# An antibody Fv against an Acetobacteraceae tautomerase family protein

Target sequence: MPFAHIILSGSKIDERVKTSIRESVERFLIDILGNSPQFLSVLIQEVPCGDWHIGGHVPGFSAYAHVRVTEGRTTEEARAKFIAALYEAFVILAGGTLSEATYIVVEEMPANSWGFGGITQKIRKQMK

Starting Fv: VH: QVQLVQSGAEVKKPGASVKVSCRASGYSITYYILSWVRQAPGQGLEWMGWIIPVLGRQDYSQKLQGRVTMTTDTSTNTVYMELRTLQSDDTAVYYCAREPFIFPLVDKDDDSNVWGQGTTVTVSS VL: DVVMTQSPLSLPVTLGQPASISCRSSQSLLRNTGIYLLNWFQQGPGQSPRRLIYKASNRASGVPDRFSGSGSGTDFTLKISRVEAEDVGVYYCMQDLRSSRTFGGGTKVEIK

Modelled complex:
């Protein structure tokens, strides 16, 4: 199952913005990357304004996403679509002023090197 | 196929409110920006605002901020635009329009230029 | 807000001849390297508008190749290589760079 880590910085990040981002990430994980909803894990982390610089300046809104998926479970096309969709969601939530230097990472994990509930993804596949 | 069908014409007095509906068929409104645009008689197009249901977000033109509200009802696949405190210069044809697909999702019957038929609102002074 | 200025306001054209419409924005419409968020719409008489061009130079689906868009920064052009009778109507540019959208004032194209 995927794990998504979202890092945000900005002066106007409230619970509504965080909820919108979480729900968007969950929807994109299901609809674009083909995950089932039951064990989706999405962590929203806020960092202080002023700790995040792009080109030597502090933007009014910054975002980063690091999504981990099992290798071989997604296509290159699907990963590109996910990156594009989530970037557009961030642009909208930033009020249209989002740096082009906004990174969204979809990392493919070897099935034998990660897992949940104390069981590797490789072993989970074998248990089916 | 893909359609936006708006509610019928309305005649209102100054100070009243109007709520125009825009029902989508052939696609789900969830993943698309839907804009409202109005056109006064003999005038150009004026953007009023947009809503995108999946993000729970909307934005309104500065001119109309505070007088306009856009909402959705996903069970009927419908978007609403309410304009309050009507004046005679709010007399116009009101259009809903689906913006081009910006999320590469499963509902991809994207005919990038889908507009409603327009709703005439007349505010008599 | 970004102000969009079109010229000319009225453009009489001859069937089969080229036509050109200008649009200028009060600020750059650059979103990313090489991407300008400028759209062109056509509204025929008694009709709802339709999109012709997005991102300054891309034709929308179903739009004939006689329509082309060009430009960068603050200056944009819509060209019709050979005007046909169905091309009459009012043409609008629109910016969608940020949250708000702004239309130009329109250019009325009519057969002379």

The site on this tautomerase family protein is largely helical, spanning Arg16 to Ile32 and Lys81 to Leu93, with adjoining loop residues out to Glu100. Hydrophobic Phe28, Ala89 and Ile92 lie among charged Arg16, Arg27, Asp31 and Glu88.

Numbering is sequential along each chain. Binder residues are marked VH or VL, and unmarked residues are the target's. All structures and binding effects are computed, not measured. Each trial edits the parent, the best design so far.

## The heavy-chain loops and the helical face

Trial 1 combines VH R57M and VL N32S. VH Arg57 grazes Ile92 and Leu93, while VL Asn32 rests against Glu100. The pair is predicted to impair binding. No reliable pose emerges, so contacts cannot explain the loss.

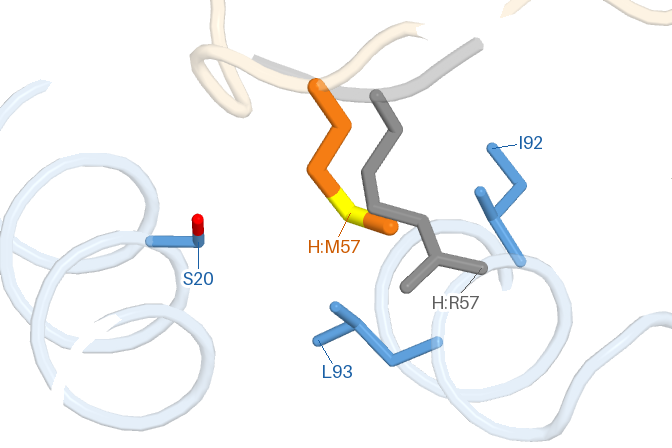
VH R57M with Ser20, Ile92 and Leu93; close-ups show old side chains gray, new ones orange and target residues blue. Only one of the repeated predictions is pictured each time, with dashes for its possible hydrogen bonds; the description keeps to bonds found in a majority of the models.

Trial 2 makes VH Y31D, V106H and K108E. Of the original residues, only VH Tyr31 has steady contacts, hydrogen bonding to Arg27 and Asp31 and packing against Arg27. The variant is a far poorer predicted binder, with an uncertain pose. Replacing the ring with a carboxylate near Asp31 may contribute.

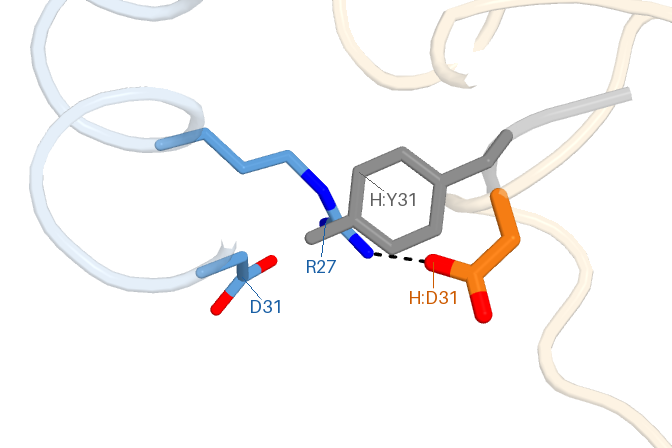
VH Y31D with target Arg27 and Asp31.

In trial 3, VH Y31K accompanies VH I52P and I102L, which replace two isoleucines lying against Ile92. The combination is computed to be strongly unfavorable and cannot be placed confidently. Lysine might complement Asp31 but could repel Arg27, and proline may distort CDR-H2.

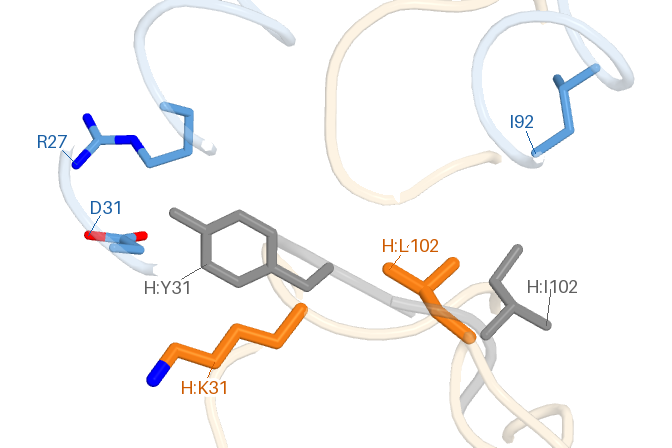
VH I102L and Y31K, overlaid on the parent's pose, with target Arg27, Asp31 and Ile92.

Trial 4 pairs VH Y31R with VH L55F. VH Leu55 contacts Ala89 and Ile92, and its backbone hydrogen bonds to Ser20. These edits are predicted to impair binding severely. The pose is unresolved, although lost tyrosine contacts and crowding by phenylalanine are both plausible causes.

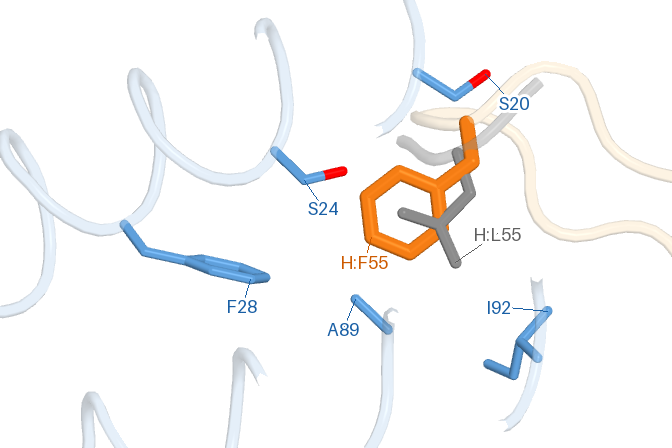
VH L55F, overlaid on the parent's pose, with Ser20, Ser24, Phe28, Ala89 and Ile92.

Trial 5 introduces VH I52L, VH R57S and VL L97Y. VH Ile52 packs against Ile92, VH Arg57 brushes Ile92 and Leu93, and VL Leu97 just reaches Gly96. The result is a much poorer predicted binder with no dependable pose. Altered side-chain branching beside Ile92 could matter, but no edit is isolated.

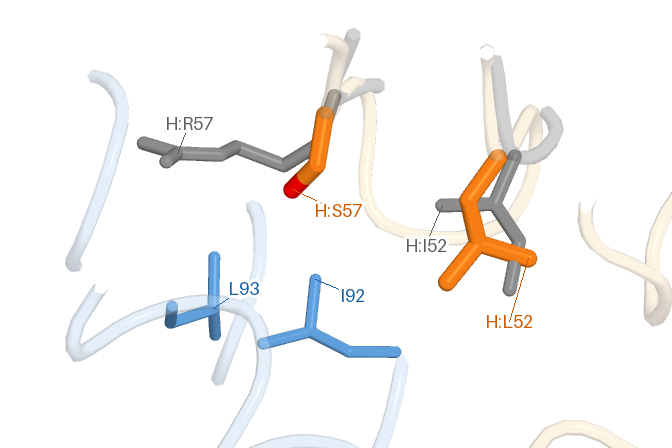
VH R57S and I52L, overlaid on the parent's pose, with Ile92 and Leu93.

Trial 6 applies VH Q58W and VL L97S to residues that only skim Arg16 and Gly96, respectively. The change is computed to be unfavorable. The pose is uncertain, and such marginal contacts offer little explanation.

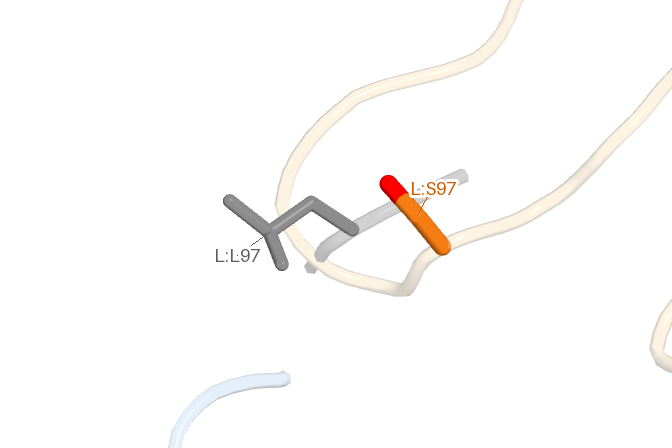
VL L97S, with no target residue close enough to draw.

Trial 7 combines VH G56N, I102N and P104L. The VH Gly56 backbone hydrogen bonds to Arg16, VH Ile102 contacts Ile92, and VH Pro104 lies against Lys81 and Ala85. The set is predicted to improve binding and becomes the parent. VH Asn56 only grazes Ser20 and Glu23, VH Asn102 has no steady partner, and VH Leu104 takes over Ile32 from VH Leu105. VH Phe101 gains Glu88, VH Phe103 gains Ile92, and VH Tyr31 now packs against Asp31. Removing proline may let CDR-H3 settle differently, though credit belongs to the edits jointly.

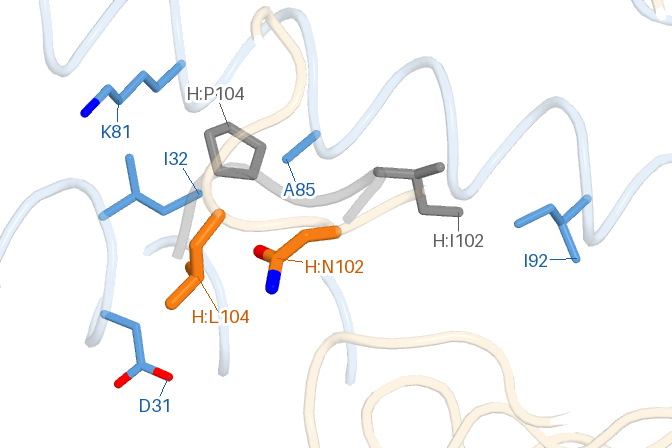
VH P104L and I102N with target Asp31, Ile32, Lys81, Ala85 and Ile92.

## The margins of the hydrophobic patch

Trial 8 tests VH R57M alone, where the arginine now packs against Leu93. The edit is computed to be about neutral and is not kept. Methionine contacts both Ile92 and Leu93, suggesting that either long side chain can cover this nonpolar edge.

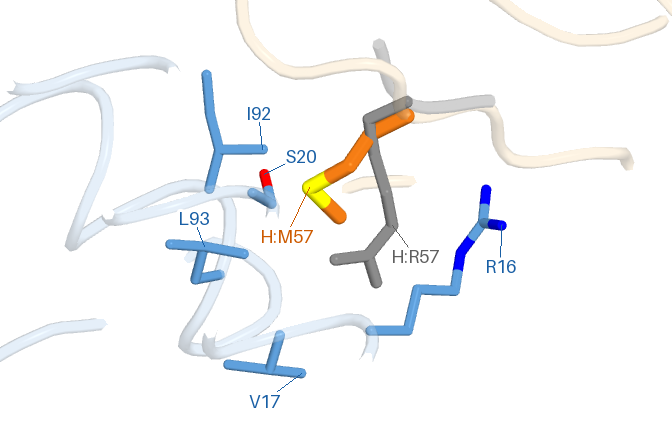
VH R57M with Arg16, Val17, Ser20, Ile92 and Leu93.

Trial 9 makes VH D111P, VH S112E and VL S99T. Neither VH residue has a steady contact, and VL Ser99 brushes Gly95. Predicted binding is essentially unchanged, so the parent stays. VL Thr99 packs against Gly95, apparently too small a gain to matter, while both VH positions remain unengaged.

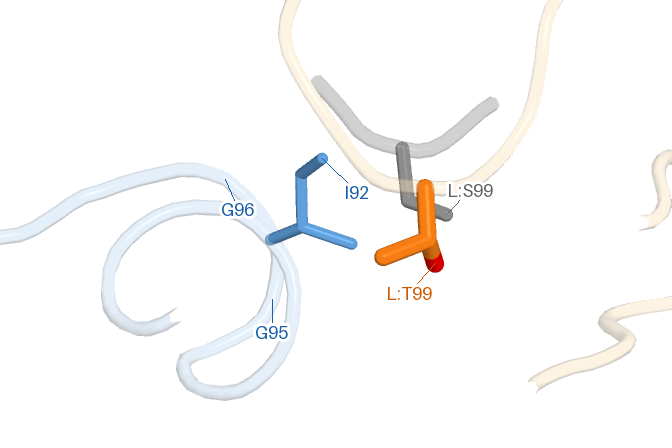
VL S99T with Ile92, Gly95 and Gly96.

Trial 10 joins VH Y31W to VH V54E. VH Tyr31 lies against Arg27 and Asp31, hydrogen bonding to the latter, and VH Val54 contacts Arg27 and Phe28. The pair is computed to be highly unfavorable, with no trustworthy pose. Tryptophan lacks the tyrosine hydroxyl, and a charge beside Phe28 may be costly despite nearby Arg27.

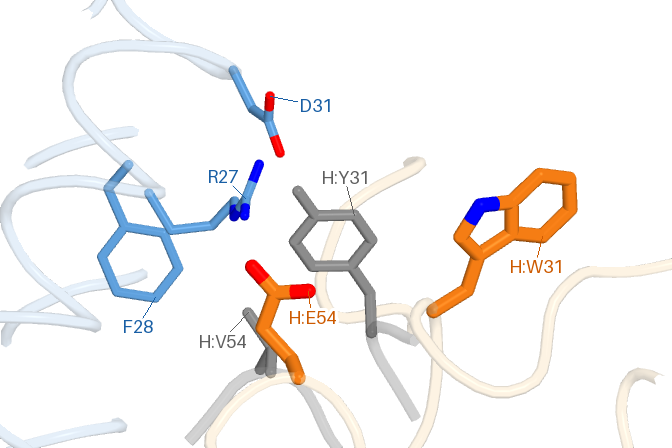
VH V54E and Y31W, overlaid on the parent's pose, with target Arg27, Phe28 and Asp31.

Trial 11 couples VH R57M with VH Q58E. VH Arg57 contacts Leu93, whereas VH Gln58 has no steady partner. This variant is a better predicted binder and is carried forward. VH Glu58 forms a salt bridge with Arg16, and VH Met57 packs against Arg16, Ser20 and Leu93. The VH Asn56 backbone also bonds to Arg16, and VH Tyr31 gains Phe28, although VH Leu55 loses Ala89. Since VH R57M alone is neutral in the same parent, the glutamate probably drives the gain, perhaps helped by removal of the neighboring positive charge.

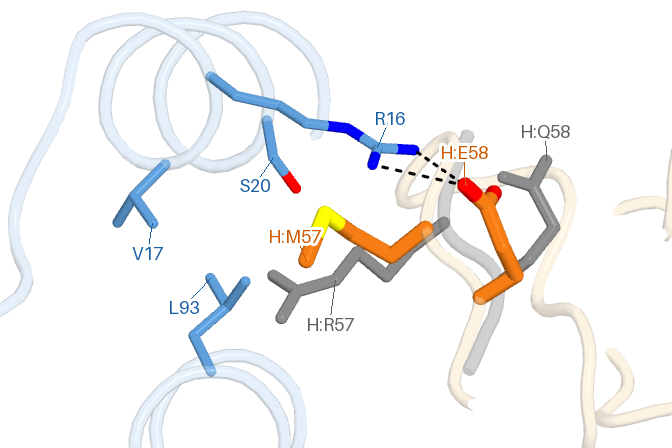
VH R57M and Q58E with Arg16, Val17, Ser20 and Leu93.

## CDR-L1 and CDR-H3 around Glu88

Trial 12 makes VH Y31R and VL R31I. VH Tyr31 contacts Phe28 and hydrogen bonds to Asp31, while VL Arg31 forms a salt bridge with Glu88 and touches Val91. Together they are predicted to impair binding greatly. No reliable pose results, and the loss of either polar anchor could be responsible.

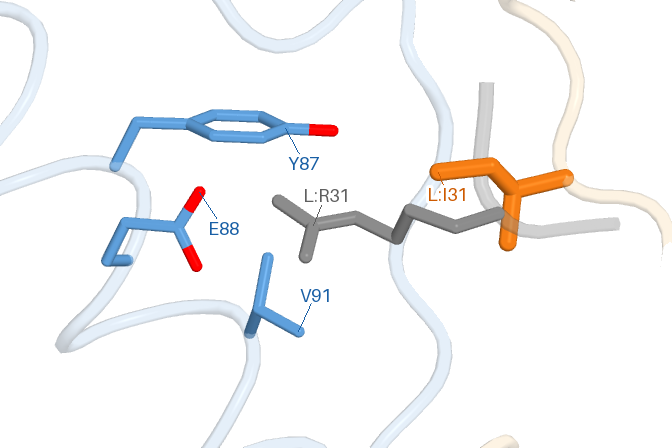
VL R31I, overlaid on the parent's pose, with Tyr87, Glu88 and Val91.

Trial 13 combines VH T30I, VH F101V and VL R31P. VH Thr30 grazes Arg27, VH Phe101 packs against Glu88, and VL Arg31 engages Glu88 and Val91. The outcome is a far poorer predicted binder. VH Ile30 packs against Arg27 and VH Val101 retains Glu88, but VL Pro31 makes no steady contact. Despite some new packing elsewhere, VH Trp50 loses Ile92, and VH Asn56 and VH Met57 lose Arg16. As in trial 12, the missing Glu88 salt bridge is a likely contributor.

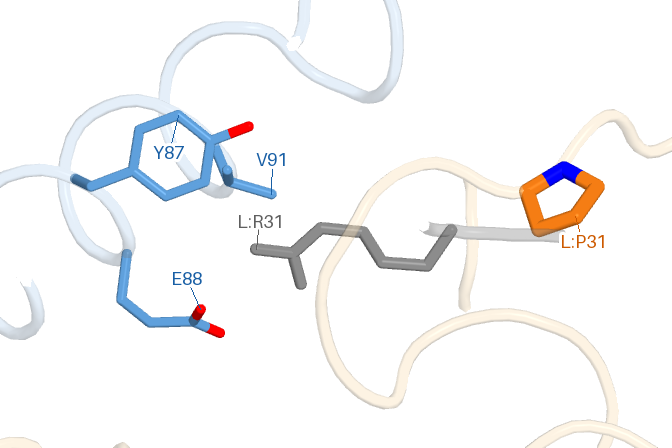
VL R31P with Tyr87, Glu88 and Val91.

Trial 14 makes the single edit VH F103E, replacing a ring that contacts Phe28, Glu88, Ala89 and Ile92. It is predicted to improve binding, and the variant becomes the parent. VH Glu103 has no steady contact. Instead, VH Phe101 gains Phe28 and Ala85 and now covers the old ring's partners, while VH Leu55 regains Ala89. VH Leu104 loses Ile32 and VH Val106 loses Ala84. The glutamate probably favors solvent, letting the loop seat its other phenylalanine on the patch.

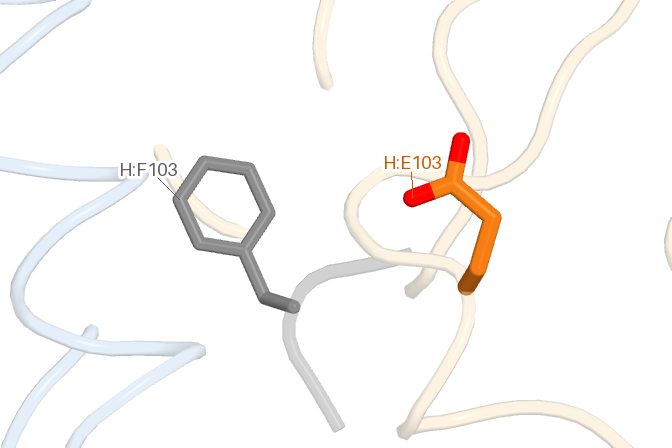
VH F103E, with the old binder overlaid on the new pose and no target residue close enough to draw.

Trial 15 introduces VH D110E, VL N32S and VL D96T. Neither aspartate has a steady contact, while VL Asn32 hydrogen bonds to Tyr87 and rests against Glu100. The set is computed to be strongly unfavorable. VL Ser32 keeps only Glu100, and the other two positions stay unengaged. Some contacts form elsewhere, but VH Met57 loses Arg16 and Ser20, and VH Asn102 loses a hydrogen bond to Glu88. These distant changes suggest a shifted pose, whose cause the contacts leave open.

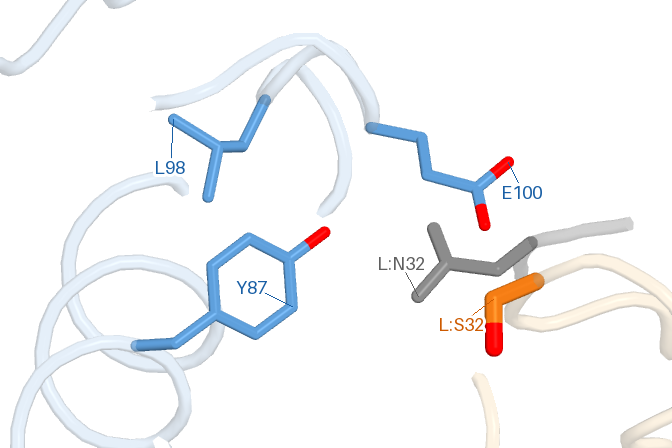
VL N32S with Tyr87, Leu98 and Glu100.

Trial 16 pairs VH F101L with VL L97S. VH Phe101 spans Phe28, Ala85, Glu88, Ala89 and Ile92, whereas VL Leu97 skims Gly96. A much poorer predicted binder results. VL Ser97 still skims Gly96, but VH Leu101 retains only Glu88. VH Met57 and VH Asn102 lose the same contacts as in trial 15, and a new salt bridge from VL Arg98 to Glu88 does not compensate. Leucine is probably too small to replace the ring, though the edit is not tested alone.

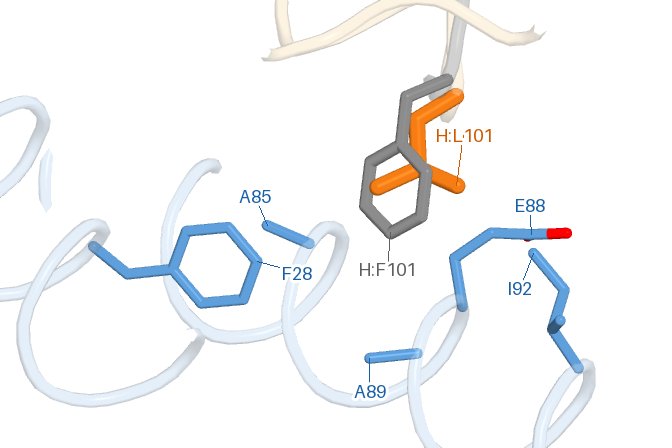
VH F101L with Phe28, Ala85, Glu88, Ala89 and Ile92.

Trial 17 isolates VL N32S, at the asparagine contacting Tyr87 and Glu100. The edit is computed to be roughly neutral and is not adopted. Serine keeps Glu100 but loses the Tyr87 hydrogen bond, while VH Val54 gains Phe28. That bond therefore seems dispensable, and the loss in trial 15 probably involves one or both aspartate edits.

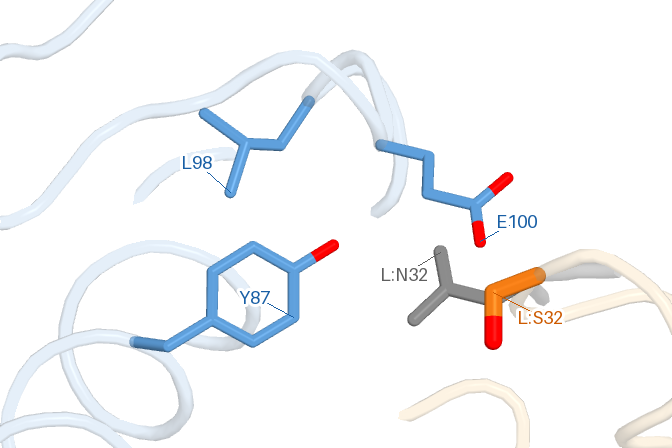
VL N32S with Tyr87, Leu98 and Glu100.

## The interface as a whole

The best design, from trial 14, carries VH G56N, R57M, Q58E, I102N, F103E and P104L, with VL unchanged. It is a far better predicted binder than the starting Fv, and its interface is confidently modelled.

Final Fv: VH: QVQLVQSGAEVKKPGASVKVSCRASGYSITYYILSWVRQAPGQGLEWMGWIIPVLNMEDYSQKLQGRVTMTTDTSTNTVYMELRTLQSDDTAVYYCAREPFNELLVDKDDDSNVWGQGTTVTVSS VL: DVVMTQSPLSLPVTLGQPASISCRSSQSLLRNTGIYLLNWFQQGPGQSPRRLIYKASNRASGVPDRFSGSGSGTDFTLKISRVEAEDVGVYYCMQDLRSSRTFGGGTKVEIK

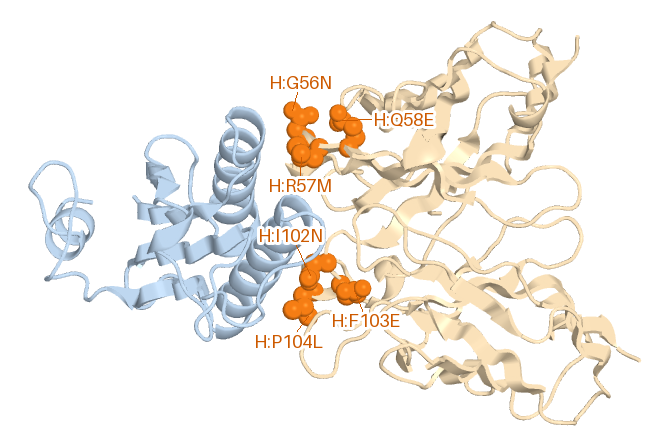
The final complex, with the target pale blue, the binder pale orange and side chains that differ from the start as orange spheres.

The predictions favor a hydrophobic center flanked by complementary charges. At the center, an aromatic ring at VH 101 covers Phe28, Ala85, Ala89 and Ile92, with glutamate preferred over a second ring at VH 103. VH Trp50, Ile52 and Leu55 surround Ile92, and VH Leu105 covers Ile32 and Ala85. At the edges, the models favor an acid at VH 58 for Arg16, methionine beside it at VH 57, arginine at VL 31 for Glu88, and tyrosine at VH 31 for Phe28 and Asp31. VH Asn102 and VL Thr33 add hydrogen bonds to Glu88 and Glu100, respectively.

The predictions argue against replacing VH Tyr31 or VL Arg31, shrinking VH Phe101, or disturbing the aliphatic residues at VH 52, 54 and 55, although all this evidence comes from combined edits. VL 32 tolerates serine, but positions without target contacts, such as VH Asp110 and VL Asp96, should not be assumed free to change.